The binder covered a surface of a nuclear transport factor 2 family protein from Erythrobacteraceae where helices, strands and loops meet, mixing greasy side chains with charged ones. All structures here were modelled, and whether a substitution strengthened, weakened or maintained binding was decided by computation, without measurement.

Target sequence: MHRWPALLGIAASLAIAAPVSAQDSSNADVLAVVDTFFEGLNTADAVLMNSVVAEGSLVTFVVESDDRPDLRVRTMEQATEGLVDGGNYYEEYWEPTVLVKGPIAVVWAPYLFDVDGKRSHCGIDVFNLLRLEGEWKITAIQYSVDEGCPAGR

Starting binder, a nanobody: QVQLQESGGGVVGPGGSLRLACAFSGRYVSAGPIAWFRQTPGEERDFVAAINLSSGSTSYGDFVEGRFTITRDNAKNTVNLQMNFLKPEDTADYYCAAEGPFYKRGGYAYWGQGTQVTVSS

In silico complex, binder last:
Amino acid sequence: MHRWPALLGIAASLAIAAPVSAQDSSNADVLAVVDTFFEGLNTADAVLMNSVVAEGSLVTFVVESDDRPDLRVRTMEQATEGLVDGGNYYEEYWEPTVLVKGPIAVVWAPYLFDVDGKRSHCGIDVFNLLRLEGEWKITAIQYSVDEGCPAGR
Amino acid sequence: QVQLQESGGGVVGPGGSLRLACAFSGRYVSAGPIAWFRQTPGEERDFVAAINLSSGSTSYGDFVEGRFTITRDNAKNTVNLQMNFLKPEDTADYYCAAEGPFYKRGGYAYWGQGTQVTVSS
């Protein structure tokens, strides 16, 4: 008399999703822009590179000379016009530092740079970004040219 | 499209002078260095001289020994190489070259067709 009903234990898996911080989401969005820029560079796709760069953005670096630093300044448009004819470029970065506040971001990262499959140099990349009309855009790039690459690079 | 064209080559006696010109076009070229190299058959190219078109900074290969002068004329989009006290060993094809859009250690991306310099003994 009286079969006990099998209580199907409802294992409510309360997946408490950890909140993604606004900083983590912003960092990922900013790095995605930098990654898109390098995809364009590494595939010689000037349209892709320019898609994440604000008009009139500058690329600057210094070459050390015997007497003084020798400043190089190009607009991104100037750099991308030469992209196909300039060689096969490959750049990667690692261990980026990302700073984001409001509409401003900075990415600082070590990088390596290859031309035609041969290591040219290493250095530090600095990307300055602004959030424009809801999108992150690169507005300036600076880089150093180091004497050598870190161990293992 | 970057275009480089050399002129001013020719035949000269030892101790003579020649003036080479490199005519260039391309927006980014005006922001970076233009260089002269020389080459004899079967040898690697030798660096002769370079000038940064923006700053006017210059550099020279060791064998130049003060005999050559590189200058720019930004109004004419030319770089000139004044070659004095020429020696038979200066006989070579002379090329102008321009830096690429991104830095490349030890390299230039764009090259002219060359102009022959012959110093007859």
């Amino acid at each position: 008399m009286h079969r006990w009903p099998a209580l199907l234990g409802i294992a409510a898996s309360l997946a408490i999703a950890a909140p993604v911080s606004a900083q983590d989401s912003s960092n990922a969005d900013v790095l995605a822009v930098v990654d898109t820029f390098f995809e364009g560079l590494n595939t010689a796709d000037a349209v892709l590179m320019n898609s994440v760069v604000a008009e009139g953005s500058l690329v600057t670096f210094v070459v050390e000379s015997d007497d003084r630093p020798d400043l190089r300044v190009r607009t991104m448009e100037q750099a991308t016009e030469g992209l196909v004819d300039g060689g096969n470029y490959y750049e990667e970065y690692w261990e980026p530092t990302v700073l984001v506040k409001g509409p401003i971001a900075v990415v600082w990262a070590p990088y390596l740079f290859d031309v035609d499959g041969k290591r040219s140099h290493c250095g530090i990349d600095v990307f300055n970004l602004l959030r424009l009309e809801g999108e992150w855009k690169i507005t300036a790039i600076q880089y150093s040219v180091d004497e050598g690459c870190p161990a293992g690079r | 499209q970057v275009q480089l064209q050399e002129s001013g080559g020719g035949v000269v006696g030892p101790g003579g002078s020649l003036r080479l010109a490199c005519a260039f076009s391309g927006r980014y070229v005006s922001a970076g260095p233009i260089a002269w190299f020389r080459q004899t058959p079967g040898e690697e190219r030798d660096f002769v001289a370079a000038i940064n078109l923006s700053s006017g900074s210059t550099s020279y290969g060791d064998f130049v020994e003060g005999r050559f002068t590189i200058t720019r004329d930004n109004a004419k989009n030319t770089v000139n190489l004044q070659m004095n006290f020429l020696k038979p060993e200066d006989t070579a094809d002379y090329y102008c070259a321009a830096e690429g859009p991104f830095y490349k250690r030890g390299g230039y991306a764009y090259w002219g067709q060359g102009t022959q310099v012959t110093v007859s003994s």

Residues are numbered sequentially along each chain, not by an antibody scheme. The nanobody's third binding loop, CDR3, supplied most of the initial contacts. Each candidate was made from and compared with the incumbent, the best design up to that point.

## Candidate 1: positions 28 and 101

With tyrosine 28 to asparagine and proline 101 to leucine, predicted affinity decreased. Tyr28, in CDR1, had rested on the target's Gln78, and Pro101, in CDR3, against its Ala79, Gly82 and Tyr89. The candidate could not be placed reliably. Losing proline's rigidity may have mattered, but neither substitution was tested alone.

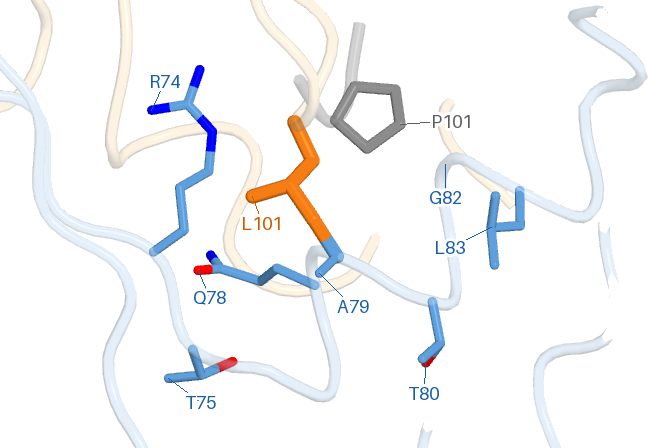
Proline 101 to leucine near the target's Gln78, Ala79 and Gly82, with the old side chain gray, the new one orange and target residues blue. Each close-up shows one of several predicted models, with close polar atoms joined by dashes; the discussion ignores those that don't recur across predictions.

## Candidate 2: positions 52 and 105

Asparagine 52 to serine and arginine 105 to alanine came out behind in the prediction. Asn52, in CDR2, had hydrogen-bonded to the target's Asp70, and Arg105 to its Ser120 and Asp146 backbone. No dependable model emerged, but the shorter side chains plausibly could not span the same gaps.

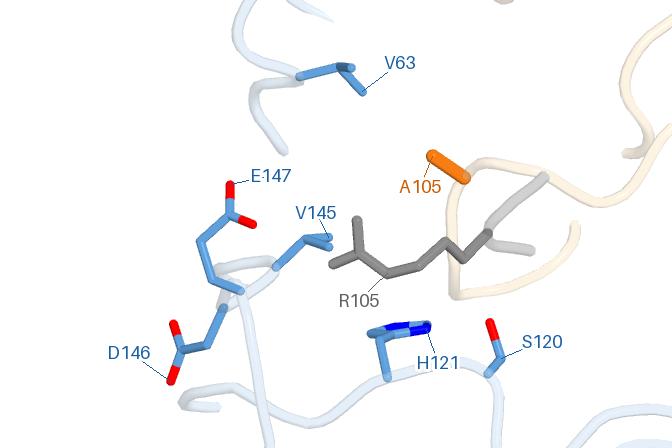
Arginine 105 to alanine, overlaid on the earlier pose, near the target's Ser120 and Asp146.

## Candidate 3: position 102

Changing phenylalanine 102 to tryptophan lowered predicted affinity. The phenyl ring had sat among the target's hydrophobic Leu41, Ala79, Tyr89 and Phe113. The larger indole's placement was uncertain, so the contacts did not explain its failure in this background.

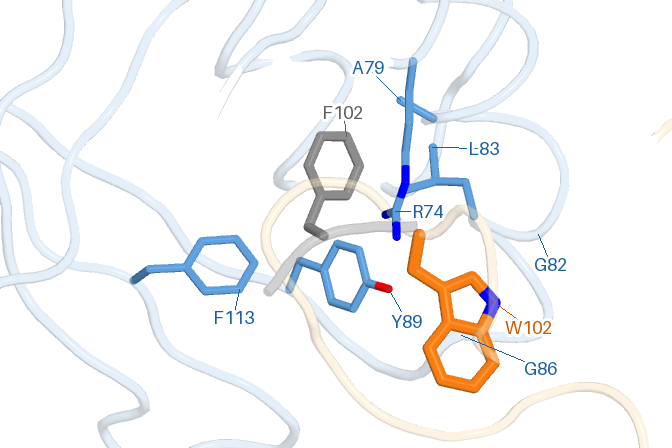
Phenylalanine 102 to tryptophan beside the target's Ala79, Tyr89 and Phe113.

## Candidate 4: position 104

For lysine 104 to tyrosine, predicted affinity was lower. Lysine's flexible chain had lain against the target's Val115. A broad, stiff ring may have suited that space less well, although the modelled complex was too doubtful to show it.

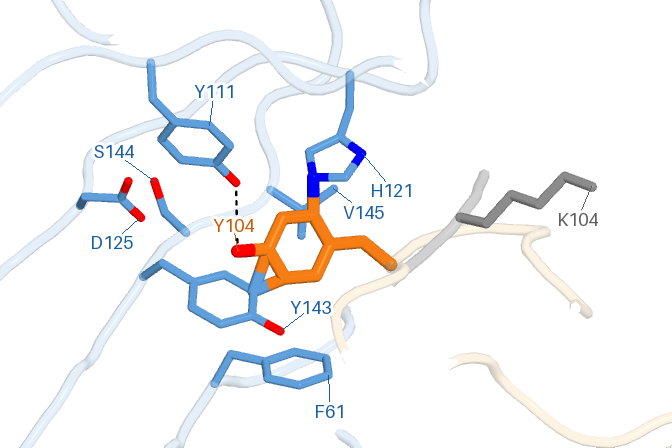
Lysine 104 to tyrosine with the target's Phe61, His121 and Tyr143.

## Candidate 5: position 104

Lysine 104 to arginine left predicted affinity about level. Arginine kept the contact with the target's Val115, adding a salt bridge to its Asp116 and a hydrogen bond to its Gly86 backbone. Such bonds may only repay the cost of shedding water. The starting design remained the incumbent.

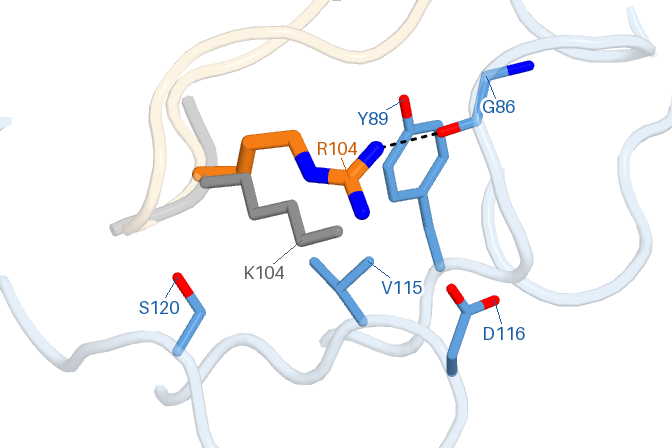
Lysine 104 to arginine near the target's Gly86, Val115 and Asp116.

## Candidate 6: positions 103 and 110

After tyrosine 103 to aspartate and tyrosine 110 to glycine, predicted affinity decreased sharply. Tyr103 had nestled among the target's Phe61, Val63, His121, Tyr143 and Val145, while Tyr110 covered its Asp85 and Gly86. No credible arrangement was found. Removing both rings and offering a charge to a largely nonpolar patch were likely costs.

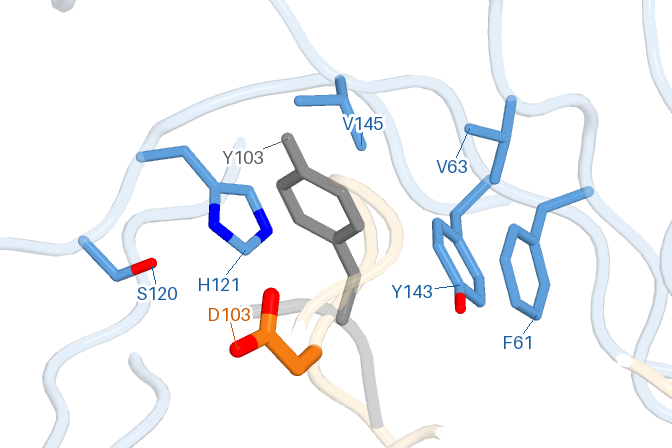
Tyrosine 103 to aspartate among the target's Phe61, Val63, His121 and Tyr143.

## Candidate 7: positions 27, 28, 101 and 105

Arginine 27 to glycine, tyrosine 28 to asparagine, proline 101 to leucine and arginine 105 to tyrosine together came out far behind in the prediction. Beyond repeating candidate 1, this replaced the arginines that had bonded to the target's Glu81 and Asp146. The binding geometry was unresolved, and blame could not be divided.

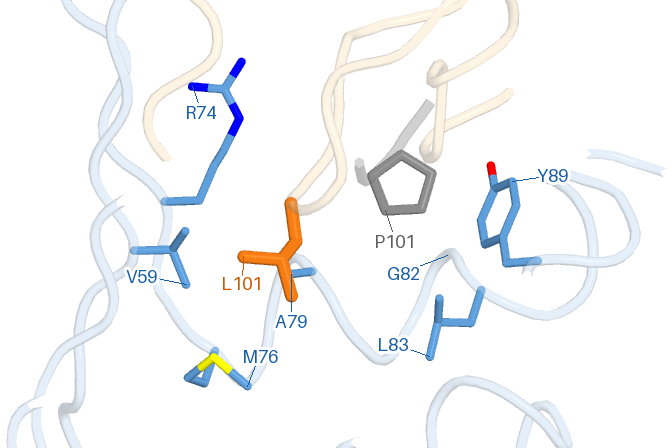
Proline 101 to leucine near the target's Ala79, Gly82 and Tyr89.

## Candidate 8: positions 28 and 104

With tyrosine 28 to alanine and lysine 104 to glutamate, predicted affinity increased, making this the incumbent. Ala28 gave up the target's Gln78 and only grazed its Arg74, while Glu104 met its Val115 as lysine had. The binder's Val2 gained a backbone hydrogen bond to the target's Asp85, but its Pro101 and Ala109 each lost a contact. These shifts did not clearly explain the gain.

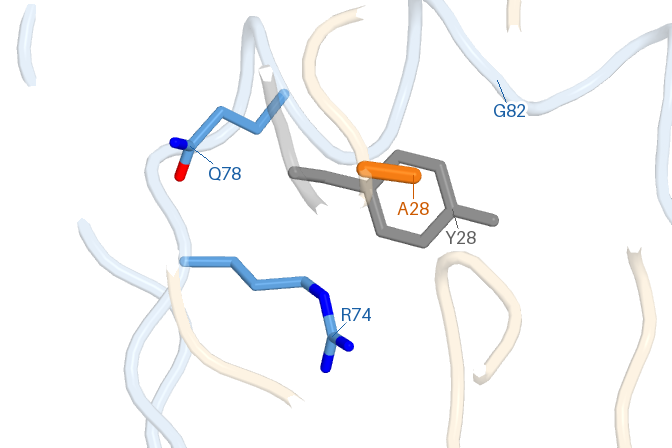
Tyrosine 28 to alanine near the target's Arg74, Gln78 and Gly82.

## Candidate 9: positions 28, 102, 103 and 109

Alanine 28 to tyrosine, phenylalanine 102 to tryptophan, tyrosine 103 to phenylalanine and alanine 109 to asparagine came out ahead in the prediction, and all were carried forward. The restored Tyr28 lay against the target's Arg74 and Gln78. Trp102 kept the target's Leu41 and Tyr89, traded its Met49 and Phe113 for Phe37, Val59, Ala79 and Tyr143, and hydrogen-bonded to the Ala79 backbone. Phe103 retained most of tyrosine's contacts, and Asn109 bonded to the target's Asp85 backbone.

Tryptophan offers both a wide nonpolar face and a hydrogen-bond donor. Yet it had lost on its own in candidate 3, so either its value depended on its neighbors or other substitutions carried the gain.

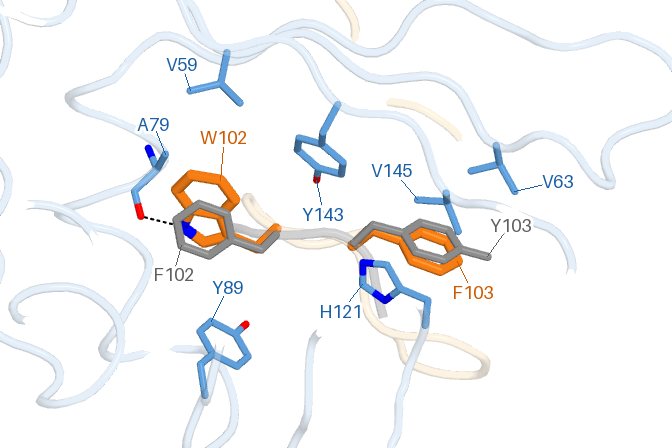
Phenylalanine 102 to tryptophan and tyrosine 103 to phenylalanine among the target's Val59, Val63, Ala79 and Tyr143.

## Candidate 10: position 101

Predicted affinity was much lower with proline 101 to glycine. Proline's ring had fitted against the target's Ala79 and Gly82. Glycine instead made backbone hydrogen bonds to its Arg74 and Gln78, and the binder shifted. The new bonds apparently could not replace a ring that filled space and braced the loop.

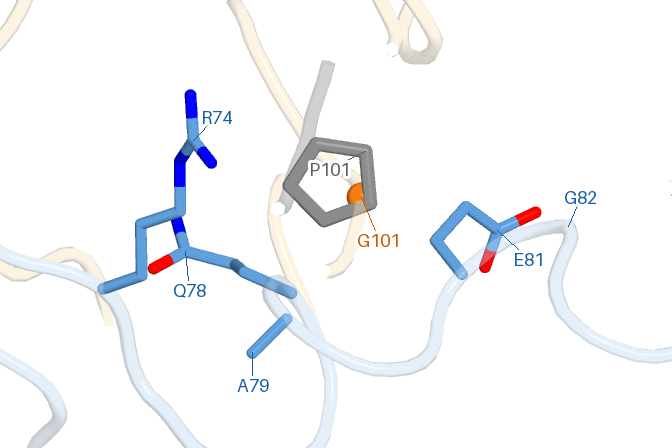
Proline 101 to glycine near the target's Arg74, Gln78, Ala79 and Gly82.

## Candidate 11: positions 28, 30, 55 and 103

Tyrosine 28 to glutamate, serine 30 to tryptophan, serine 55 to isoleucine and phenylalanine 103 to tyrosine decreased predicted affinity. Glu28 found no lasting partner. Ser30 had hydrogen-bonded along the target's backbone and lain against its Arg72 and Val73, whereas Trp30 merely leaned on its Arg74 and Gln78. Ile55 touched the target's Asp70 without serine's hydrogen bond. Tyr103 matched phenylalanine's contacts, suggesting the loss arose in CDR1 or CDR2.

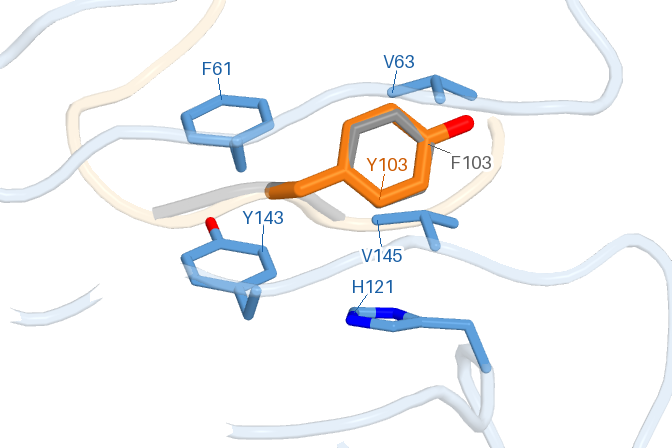
Phenylalanine 103 to tyrosine among the target's Phe61, Val63, His121 and Tyr143.

## Candidate 12: position 27

Arginine 27 to leucine raised predicted affinity and gave a new incumbent. Arg27, no longer paired with the target's Glu81, had made only a backbone hydrogen bond to its Gln78. Leu27 had no stable contact, and the binder's Gln1 also let go of the target. The contacts did not account for the improvement, though an effect on CDR1's shape was possible.

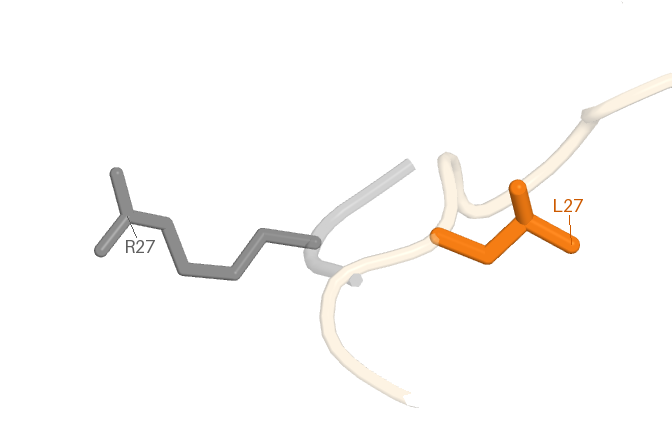
Arginine 27 to leucine, with the old binder overlaid on the new pose and no target residue near enough to draw.

## Candidate 13: positions 31, 32, 103 and 104

The combination of alanine 31 to glycine, glycine 32 to methionine, phenylalanine 103 to tyrosine and glutamate 104 to arginine fell far behind in the prediction. Gly31 lost alanine's backbone hydrogen bond to the target's Arg74, which Met32 only brushed. Tyr103 again changed no contacts. In the incumbent, Glu104 hydrogen-bonded to the target's Tyr89, but arginine kept only its Val115, and the binder's Arg105 released the target's Asp146. Either loop could have been responsible.

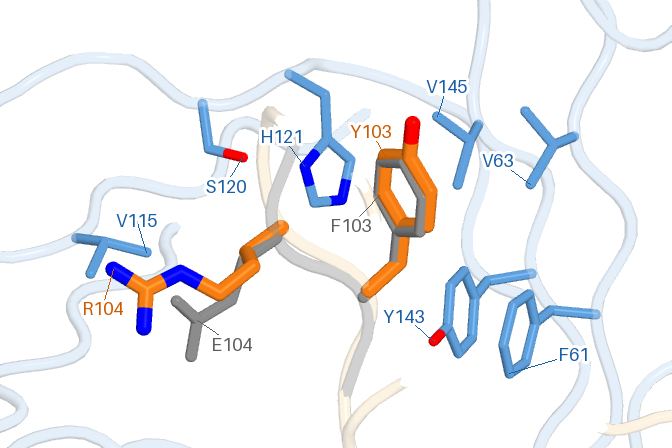
Phenylalanine 103 to tyrosine and glutamate 104 to arginine near the target's Phe61, Val115 and His121.

## Candidate 14: position 104

Glutamate 104 to aspartate brought a large decrease in predicted affinity. Aspartate, with the same charge but one carbon fewer, still touched the target's Val115 but lost both the hydrogen bond and the nonpolar contact with its Tyr89. The binder's Ser30 and Ala31 also lost contacts. Negative charge without sufficient reach seemed inadequate here.

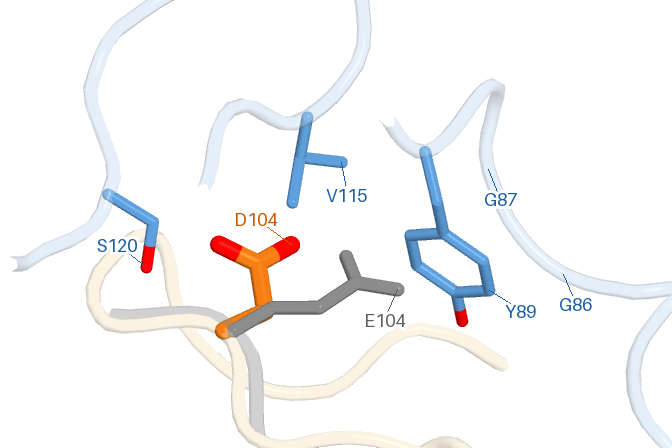
Glutamate 104 to aspartate near the target's Tyr89 and Val115.

## Candidate 15: position 99

With glutamate 99 to glutamine, predicted affinity was far lower. Glu99 had formed salt bridges with the target's Arg72 and Arg74. No trustworthy complex resulted, but glutamine preserves size while removing charge, so the charge was probably essential.

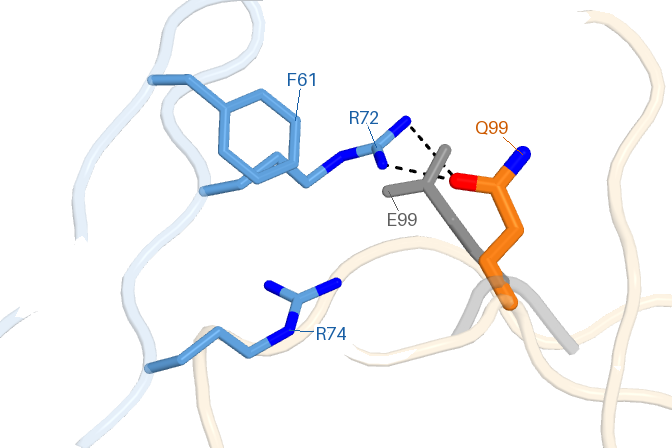
Glutamate 99 to glutamine beside the target's Arg72 and Arg74.

## Candidate 16: positions 33, 100, 109 and 110

Proline 33 to alanine, glycine 100 to arginine, asparagine 109 to serine and tyrosine 110 to glutamate lowered predicted affinity steeply. Pro33 and Asn109 had made only glancing contacts, while Gly100 had bonded through its backbone to the target's Arg74 and Tyr110 had rested on its Asp85. The new orientation was indeterminate. Like charges near those two target residues may have repelled, though nothing isolated this.

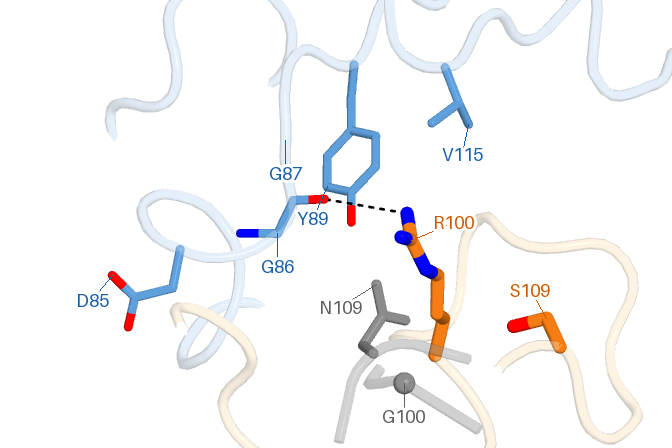
Glycine 100 to arginine and asparagine 109 to serine near the target's Asp85, Gly86 and Tyr89.

## Candidate 17: positions 28 and 57

Tyrosine 28 to tryptophan with serine 57 to threonine finished far behind in the prediction. Trp28 kept the target's Gln78 but lost its Arg74, while Thr57 met its Arg68 more closely than serine had. The binder's Ser30 lost contacts with the target's Arg72 and Arg74, perhaps because added bulk displaced CDR1.

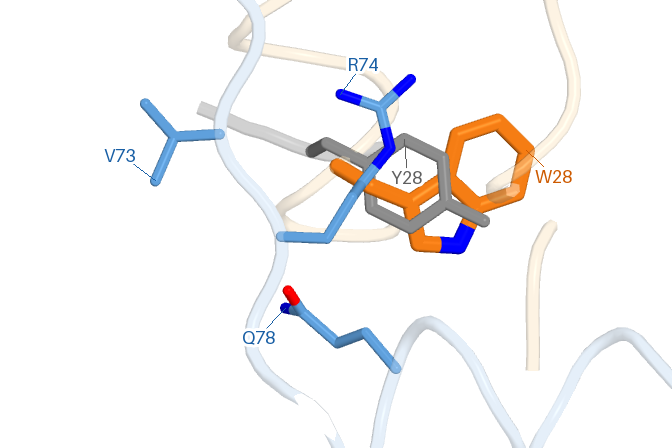
Tyrosine 28 to tryptophan near the target's Val73, Arg74 and Gln78.

## What the target wanted

Candidate 12 was best overall, with predicted affinity far higher than at the start and an interface modelled with moderate confidence. It carried the substituted residues Leu27, Trp102, Phe103, Glu104 and Asn109.

Final sequence: QVQLQESGGGVVGPGGSLRLACAFSGLYVSAGPIAWFRQTPGEERDFVAAINLSSGSTSYGDFVEGRFTITRDNAKNTVNLQMNFLKPEDTADYYCAAEGPWFERGGYNYWGQGTQVTVSS

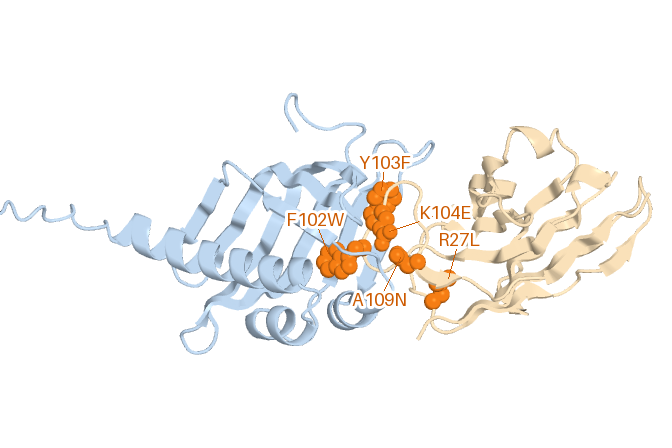
The final complex, target pale blue and binder pale orange, with side chains that differ from the start as orange spheres.

The predictions favored a CDR3 with an acid at 99 facing the target's Arg72 and Arg74, proline at 101 against its helix, and aromatic rings at 102 and 103 in its hydrophobic patches. Tryptophan at 102 succeeded only alongside other substitutions. At 104 they favored glutamate, long enough to reach the target's Tyr89. With less direct evidence, they supported keeping the binder's Gly100, Arg105 and Tyr110, and small residues at 30 and 31 along the target's strand. Binder position 27 needed no salt bridge.

The clearest things to avoid, by prediction, were neutralizing Glu99, replacing Pro101 with glycine and shortening Glu104. Combinations that stripped aromatic rings from CDR3 or added bulk to CDR1 also fared poorly.